Side-chain changes in a minibinder against CasE

The target was the CRISPR system Cascade subunit CasE from Actinomycetaceae.

Target sequence: MSTFTRVLLNPARRQGRKYLTNPHALHAAVQASFPSDVVVKDERILWRLDQRGHQHTLYIVGPEKPTAAHIVDEAGWEARPQETADYDRLLDRISEGQEWNFELLANPTKTINRGRAKRGKVVAHLSIPEQTKWLFGKAESLGVDFGSAEQPSFQVTESKPLNFVKRAADGNSQHRIHLVTARFAGSLKVVDANKLRYGLVNGIGRAKGYGCGLLTLARGRV

Starting minibinder sequence: MKKDYNKLSKEELKEVLKQFAIEGKLFFGDVAYEYLKKDPRFRKFVKVIEKYPELMKLLKKKF

Backbone model:
Amino acid sequence: MSTFTRVLLNPARRQGRKYLTNPHALHAAVQASFPSDVVVKDERILWRLDQRGHQHTLYIVGPEKPTAAHIVDEAGWEARPQETADYDRLLDRISEGQEWNFELLANPTKTINRGRAKRGKVVAHLSIPEQTKWLFGKAESLGVDFGSAEQPSFQVTESKPLNFVKRAADGNSQHRIHLVTARFAGSLKVVDANKLRYGLVNGIGRAKGYGCGLLTLARGRV
Amino acid sequence: MKKDYNKLSKEELKEVLKQFAIEGKLFFGDVAYEYLKKDPRFRKFVKVIEKYPELMKLLKKKF
Repeated sequence: MSTFTRVLLNPARRQGRKYLTNPHALHAAVQASFPSDVVVKDERILWRLDQRGHQHTLYIVGPEKPTAAHIVDEAGWEARPQETADYDRLLDRISEGQEWNFELLANPTKTINRGRAKRGKVVAHLSIPEQTKWLFGKAESLGVDFGSAEQPSFQVTESKPLNFVKRAADGNSQHRIHLVTARFAGSLKVVDANKLRYGLVNGIGRAKGYGCGLLTLARGRV
Repeated sequence: MKKDYNKLSKEELKEVLKQFAIEGKLFFGDVAYEYLKKDPRFRKFVKVIEKYPELMKLLKKKF
């Protein structure tokens, strides 16, 4: 059973601010919400931070109901517990020909040739048109129709750097991580429901450990 | 797992209403009731809670 979880984060709390600004710290907290055998078996856990006005929301998709009480206790509000639903309820309603609104936070990349027969370099500093092309290029594997390349059914709504510090595995040094993230919003038409279900549960693109790759759907085209 | 909502107390039915509201909010947003009312689970639930005016009022408030 796949689950979809919402946790509200409190930016007035120290740990809330830490989770909102350090994806490595938040990723560790999300992983700690699942049994260690789930994490070790490389079972897919996806998460994303959203902001709507003053509300900061953590979304989590995983293979079972998370125990996120530590996140709520340290970084949320006592009166606002985690909210979890059976994600299969949404996934089972997906069928070919439907239109959905969607949102995605991702780390688009491309491979460039560096010359002199070196293998290609993966780069993340893409322009908005390049980020648009990246997501449009995922349409077939995701089983969706994003319209035409000239008039995609989505827009890049935010493109910004994500910078944070990650402590090395030995515990004695720190690494600075620099990503460029792109937020997409718009509509899609379902072409292959099985491919779309797979993408919703397994994620899209790179940097899943930093809160990228979680595609979400919403009904409400009108 | 199917539940027999007729065996639940009023307080247990209130918790089920909360769970439907969470599902609707997370998946369907502003159109949640439109989609949920077509679900056999939800239709059976609404039929049971119709005898509880307080719960019917809460259902209309949440959707």

All structures and binding effects described here were computed predictions, and none was measured.

The first step, Y35R, replaced a tyrosine in the binder's second helix that rested against target Arg219. Predicted binding strength for the variant was lower than for the starting design, which remained the parent, the best design so far. The variant could not be placed reliably on the target. A positive charge beside Arg219 would probably be repelled.

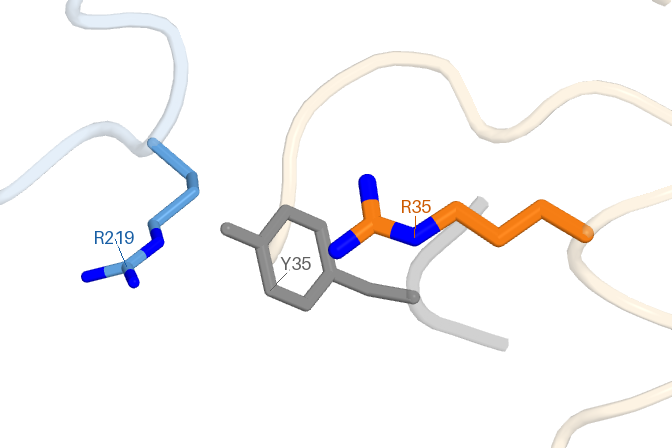
Y35R overlaid on the parent's pose near target Arg219, with the old side chain gray, the new one orange and the target's residues blue. These views use one predicted model apiece and draw its polar contacts as dashes; some don't hold up in repeat predictions, and the text doesn't count them.

V31K altered a binder loop valine that only grazed target Arg219. With the parent as reference, modelled affinity decreased sharply. No dependable binding arrangement emerged, and a likely cause was again a positive side chain brought close to Arg219.

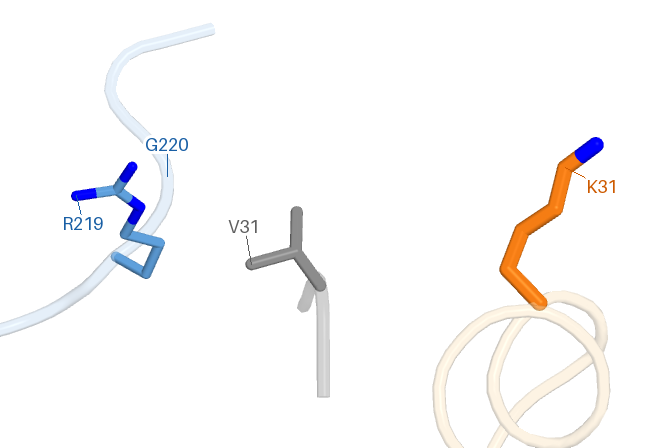
V31K overlaid on the parent's pose, with target Arg219 and Gly220.

K25Y removed a first-helix lysine that formed a salt bridge with target Glu83 but also lay near the like charge of target Arg6. The variant was predicted to perform worse than the parent, and its position on the target was uncertain. The salt bridge may have been worth more than the repulsion cost, or the aromatic ring may have fitted poorly.

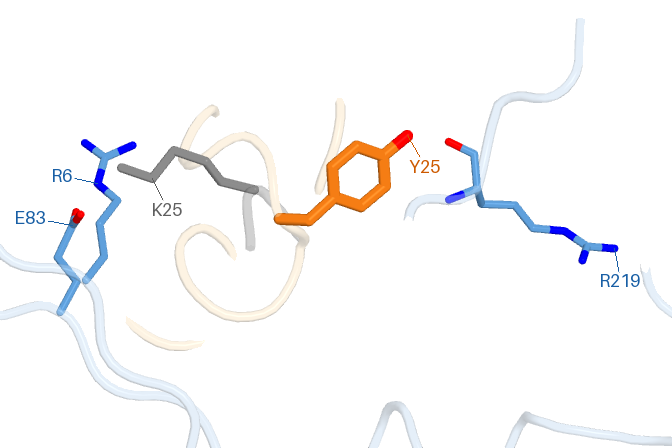
K25Y overlaid on the parent's pose, with target Arg6, Glu83 and Arg219.

Y35E exchanged the tyrosine lying against target Arg219 for glutamate. In the computational screen, this change was predicted to strengthen binding greatly, and the variant became the parent. Binder Glu35 formed a salt bridge and a backbone hydrogen bond with target Arg93. Elsewhere, binder Asp30 gained hydrogen bonds to the backbone of target Arg221, while binder Lys38 came near the like charge of Arg93. The contrast with Y35R suggested that this arginine-rich surface favored a negative charge.

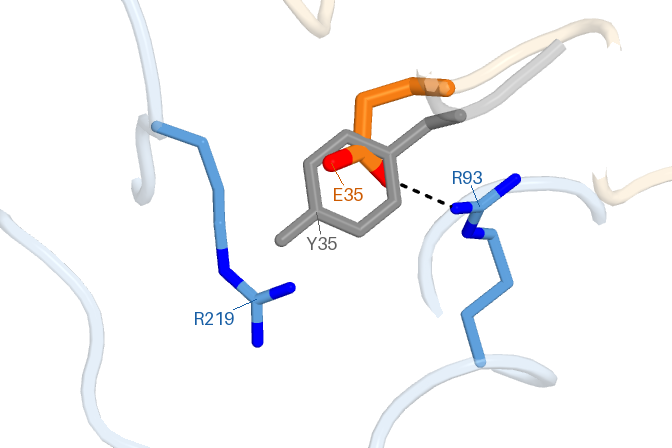
Y35E with target Arg93 and Arg219.

G29N added a side chain to a binder loop glycine that lightly touched target Arg221 and Val222. Under this change, computed affinity went down steeply, and the model gave no trustworthy complex. Glycine fits tight spaces and allows backbone angles that most residues resist, and either property could have mattered here.

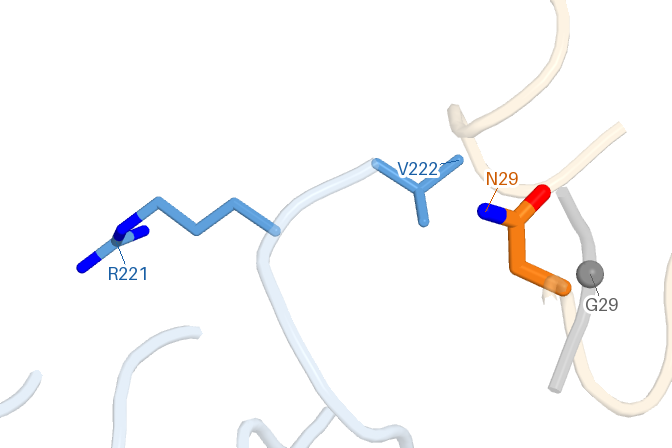
G29N with target Arg221 and Val222.

I22V shortened a first-helix isoleucine that leaned on target Glu83. When binding was evaluated computationally, the change neither helped nor hurt appreciably, and the parent was kept. Binder Val22 still met Glu83, as Leu26 now did, but binder Phe27 lost contact with target Asp86 and binder Asp30 lost its hydrogen bonds to target Arg221. A smaller branched side chain apparently served the same local role.

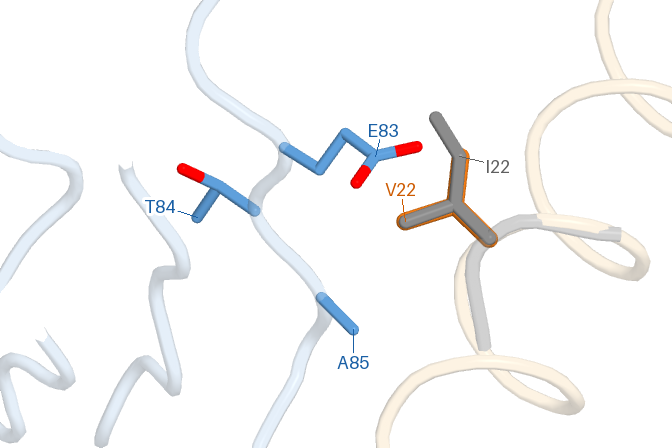
I22V with target Glu83, Thr84 and Ala85.

R41D reversed the charge of a third-helix arginine that lay against target Arg89, pairing two positive groups. Predicted binding strength was higher than for the parent, and the change was carried forward alongside Y35E. Binder Asp41 formed a salt bridge with Arg89, as did binder Glu23 and Asp39. Binder Lys38 was no longer close to target Arg93, and binder Phe27 lost contact with target Asp86. Relief of the repulsion between the arginines was a likely source of the gain.

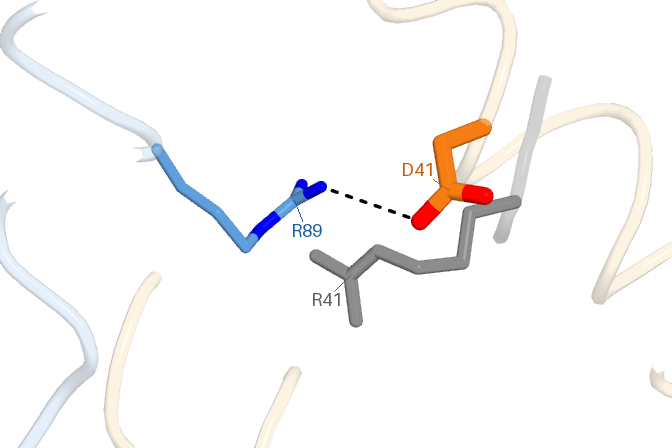
R41D with target Arg89.

E35D shortened the second-helix glutamate, which in the new parent formed salt bridges with target Arg93 and Arg219, rested on Arg219 and made a backbone hydrogen bond to Arg93. Relative to that parent, expected affinity decreased greatly. Binder Asp35 kept the hydrogen bond and the Arg219 salt bridge but lost the Arg93 salt bridge and the packing. Charge alone seemed insufficient, with glutamate's extra methylene probably needed to reach both arginines.

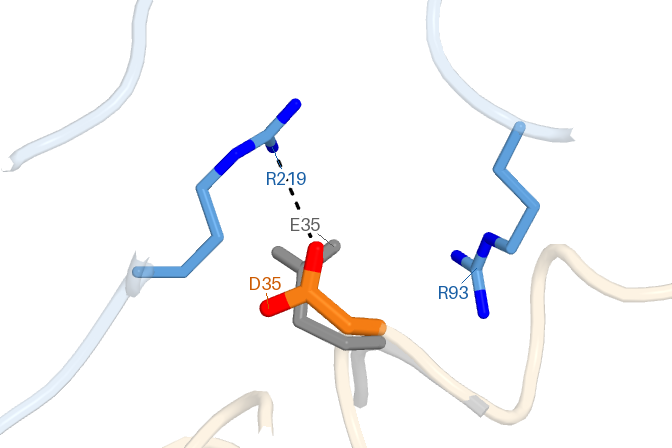
E35D with target Arg93 and Arg219.

F20Q replaced a first-helix phenylalanine that had only marginal contact with target Arg89. In the model, the variant performed far worse than the parent. Binder Gln20 made no consistent contact with the target, although binder Gln19 gained a hydrogen bond to the backbone of target Thr84 and binder Glu23 met target Ala85. These contacts did not explain the loss. The ring may have supported the binder's own fold.

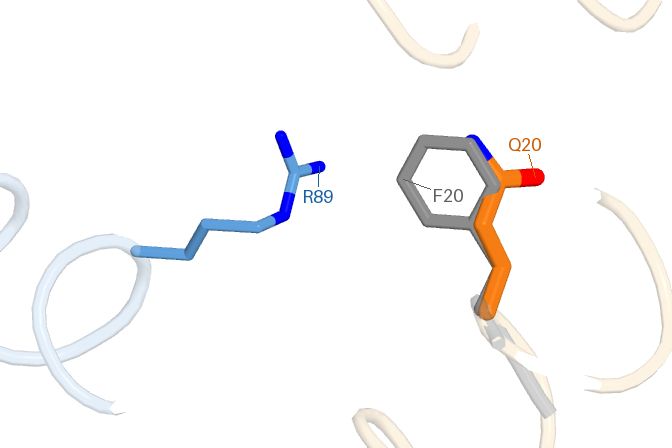
F20Q with target Arg89.

L36Y enlarged a second-helix leucine that brushed target Arg89 and Arg93. The change was predicted to weaken binding. Binder Tyr36 touched the same arginines just as lightly, but neighboring Glu35 lost its backbone hydrogen bond to Arg93, and binder Lys38 was no longer near target Arg219. The bulkier ring may have shifted the helix.

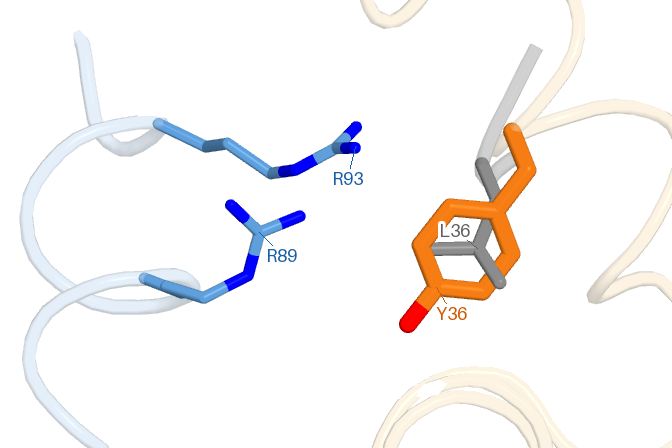
L36Y with target Arg89 and Arg93.

D41A removed the third-helix carboxylate that was paired with target Arg89. Computed affinity held about steady, and the parent retained aspartate. Binder Ala41 hardly reached Arg89, suggesting that the salt bridge was dispensable and that R41D had helped mainly by removing arginine.

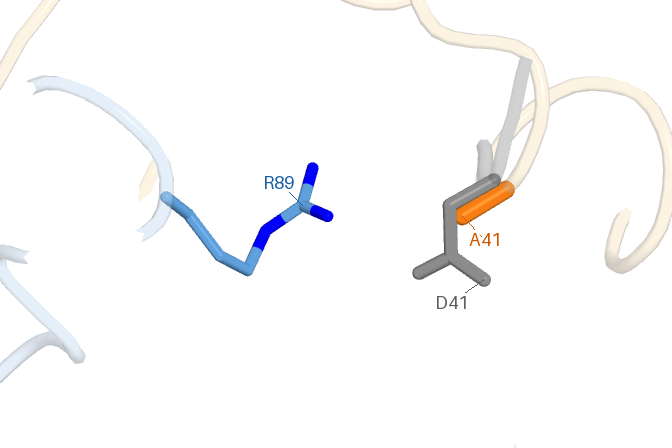
D41A with target Arg89.

F20L put a smaller hydrophobic residue in place of the first-helix phenylalanine that grazed target Arg89. On evaluation, the change hurt predicted binding. Binder Leu20 remained at the fringe of Arg89, and binder Gln19 gained a hydrogen bond to the backbone of target Thr84, but binder Asp30 lost its hydrogen bonds and packing with target Arg221. Leucine cost less than glutamine had, consistent with a structural role that a large hydrophobic ring filled best.

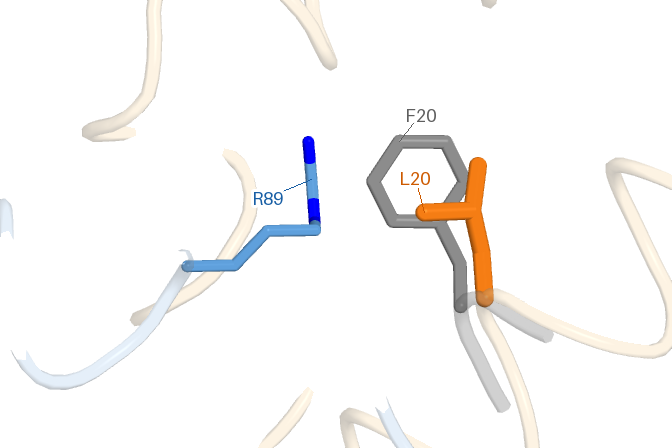
F20L with target Arg89.

L36W introduced tryptophan at the second-helix leucine bordering target Arg89 and Arg93. Modelled binding strength was lower than for the parent. Binder Trp36 barely engaged either arginine, and Glu35 again lost its backbone hydrogen bond to Arg93. Binder Ile22 left target Glu83, binder Glu23 shifted its packing from Arg89 to target Ala85, and binder Asp39 gained a salt bridge with Arg93. As with tyrosine, added bulk probably disturbed the seating of nearby residues.

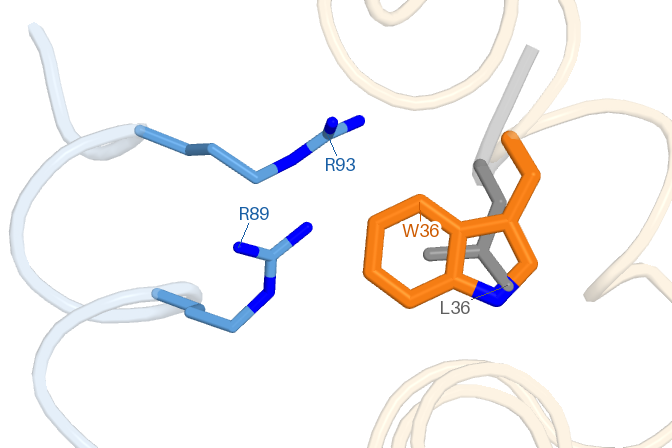
L36W with target Arg89 and Arg93.

D41V substituted a branched, nonpolar residue for the aspartate bridged to target Arg89. Predicted affinity was roughly maintained, and the parent stayed in place. Binder Val41 made only glancing contact with Arg89, while binder Gln19 gained a hydrogen bond to the backbone of target Thr84. Together with D41A, this implied that a small neutral residue was sufficient here.

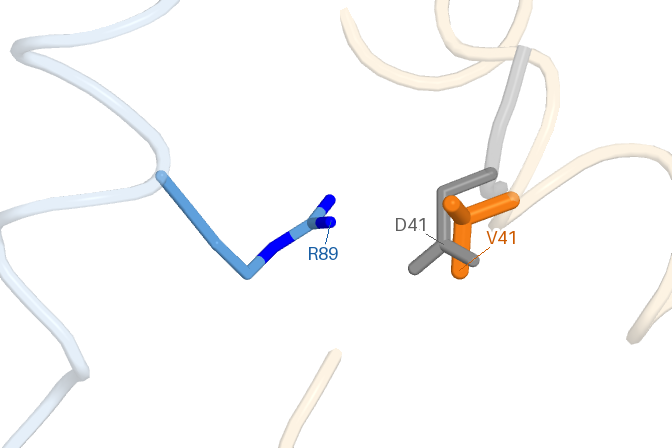
D41V with target Arg89.

V31A trimmed the binder loop valine, which in this parent sat against target Arg219 and Gly220. The variant was predicted to perform on par with the parent and was not carried forward. Binder Ala31 only skimmed both residues. That packing therefore seemed to contribute little, and the V31K penalty more likely reflected lysine's charge or length than the loss of valine.

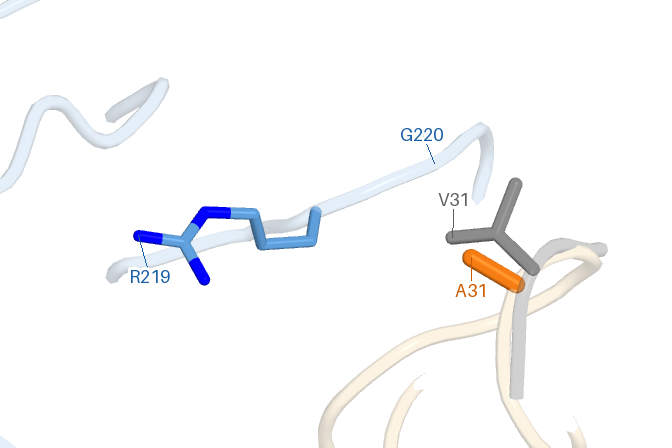
V31A with target Arg219 and Gly220.

G29A added a methyl group to the binder loop glycine, then in faint contact with target Arg219, Arg221 and Val222. The screen predicted weaker binding than for the parent. Binder Ala29 settled against Val222, but adjacent Asp30 lost its packing and its backbone-to-backbone hydrogen bond with Arg221. Since asparagine was also unfavorable, the loop probably relied on glycine to align with the target's backbone.

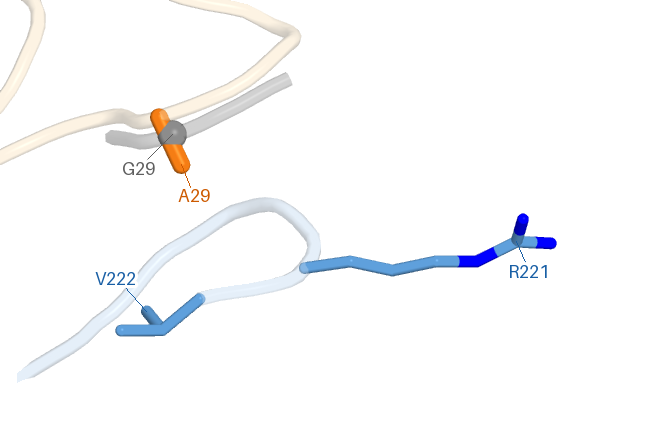
G29A with target Arg221 and Val222.

The best design of the series was Y35E/R41D, which had a confidently modelled interface and was predicted to bind far better than the starting design.

Final sequence: MKKDYNKLSKEELKEVLKQFAIEGKLFFGDVAYEELKKDPDFRKFVKVIEKYPELMKLLKKKF

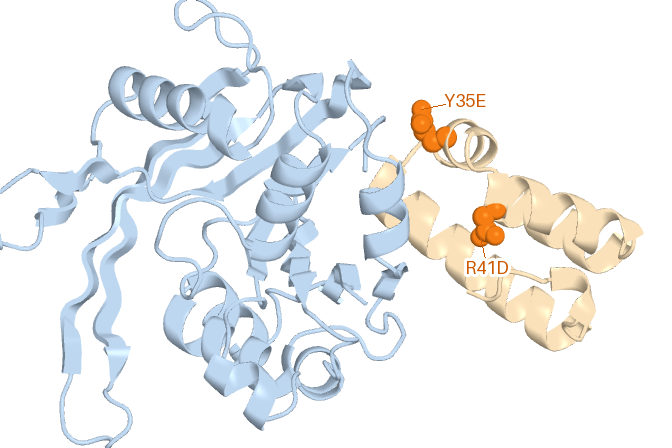
The whole final complex, with the target pale blue, the binder pale orange and the Y35E/R41D side chains as orange spheres.

Overall, the predictions favored a binder that met the target's Arg89, Arg93 and Arg219 with an acidic face. The clearest preference was for glutamate at binder position 35, long enough to bridge Arg93 and Arg219. At position 41, aspartate, alanine and valine served about equally. Binder Leu26, Phe27 and Phe28 supplied hydrophobic packing across target Phe4, Tyr87, Leu90 and Trp100, while binder Glu23 and Asp39 paired with Arg89 and binder Asp30 bonded to the backbone of target Arg221, although none of these binder positions was varied.

Within the binder, the predictions also favored keeping Gly29, Phe20 and Leu36 despite their scant target contact, and Lys25 opposite target Glu83. Positions 22 and 31 tolerated smaller nonpolar residues. The features to avoid were positive charge at 31, 35 or 41, a shorter acid at 35, a side chain at 29, tyrosine at 25, large aromatic rings at 36, and a smaller or especially a polar residue at 20.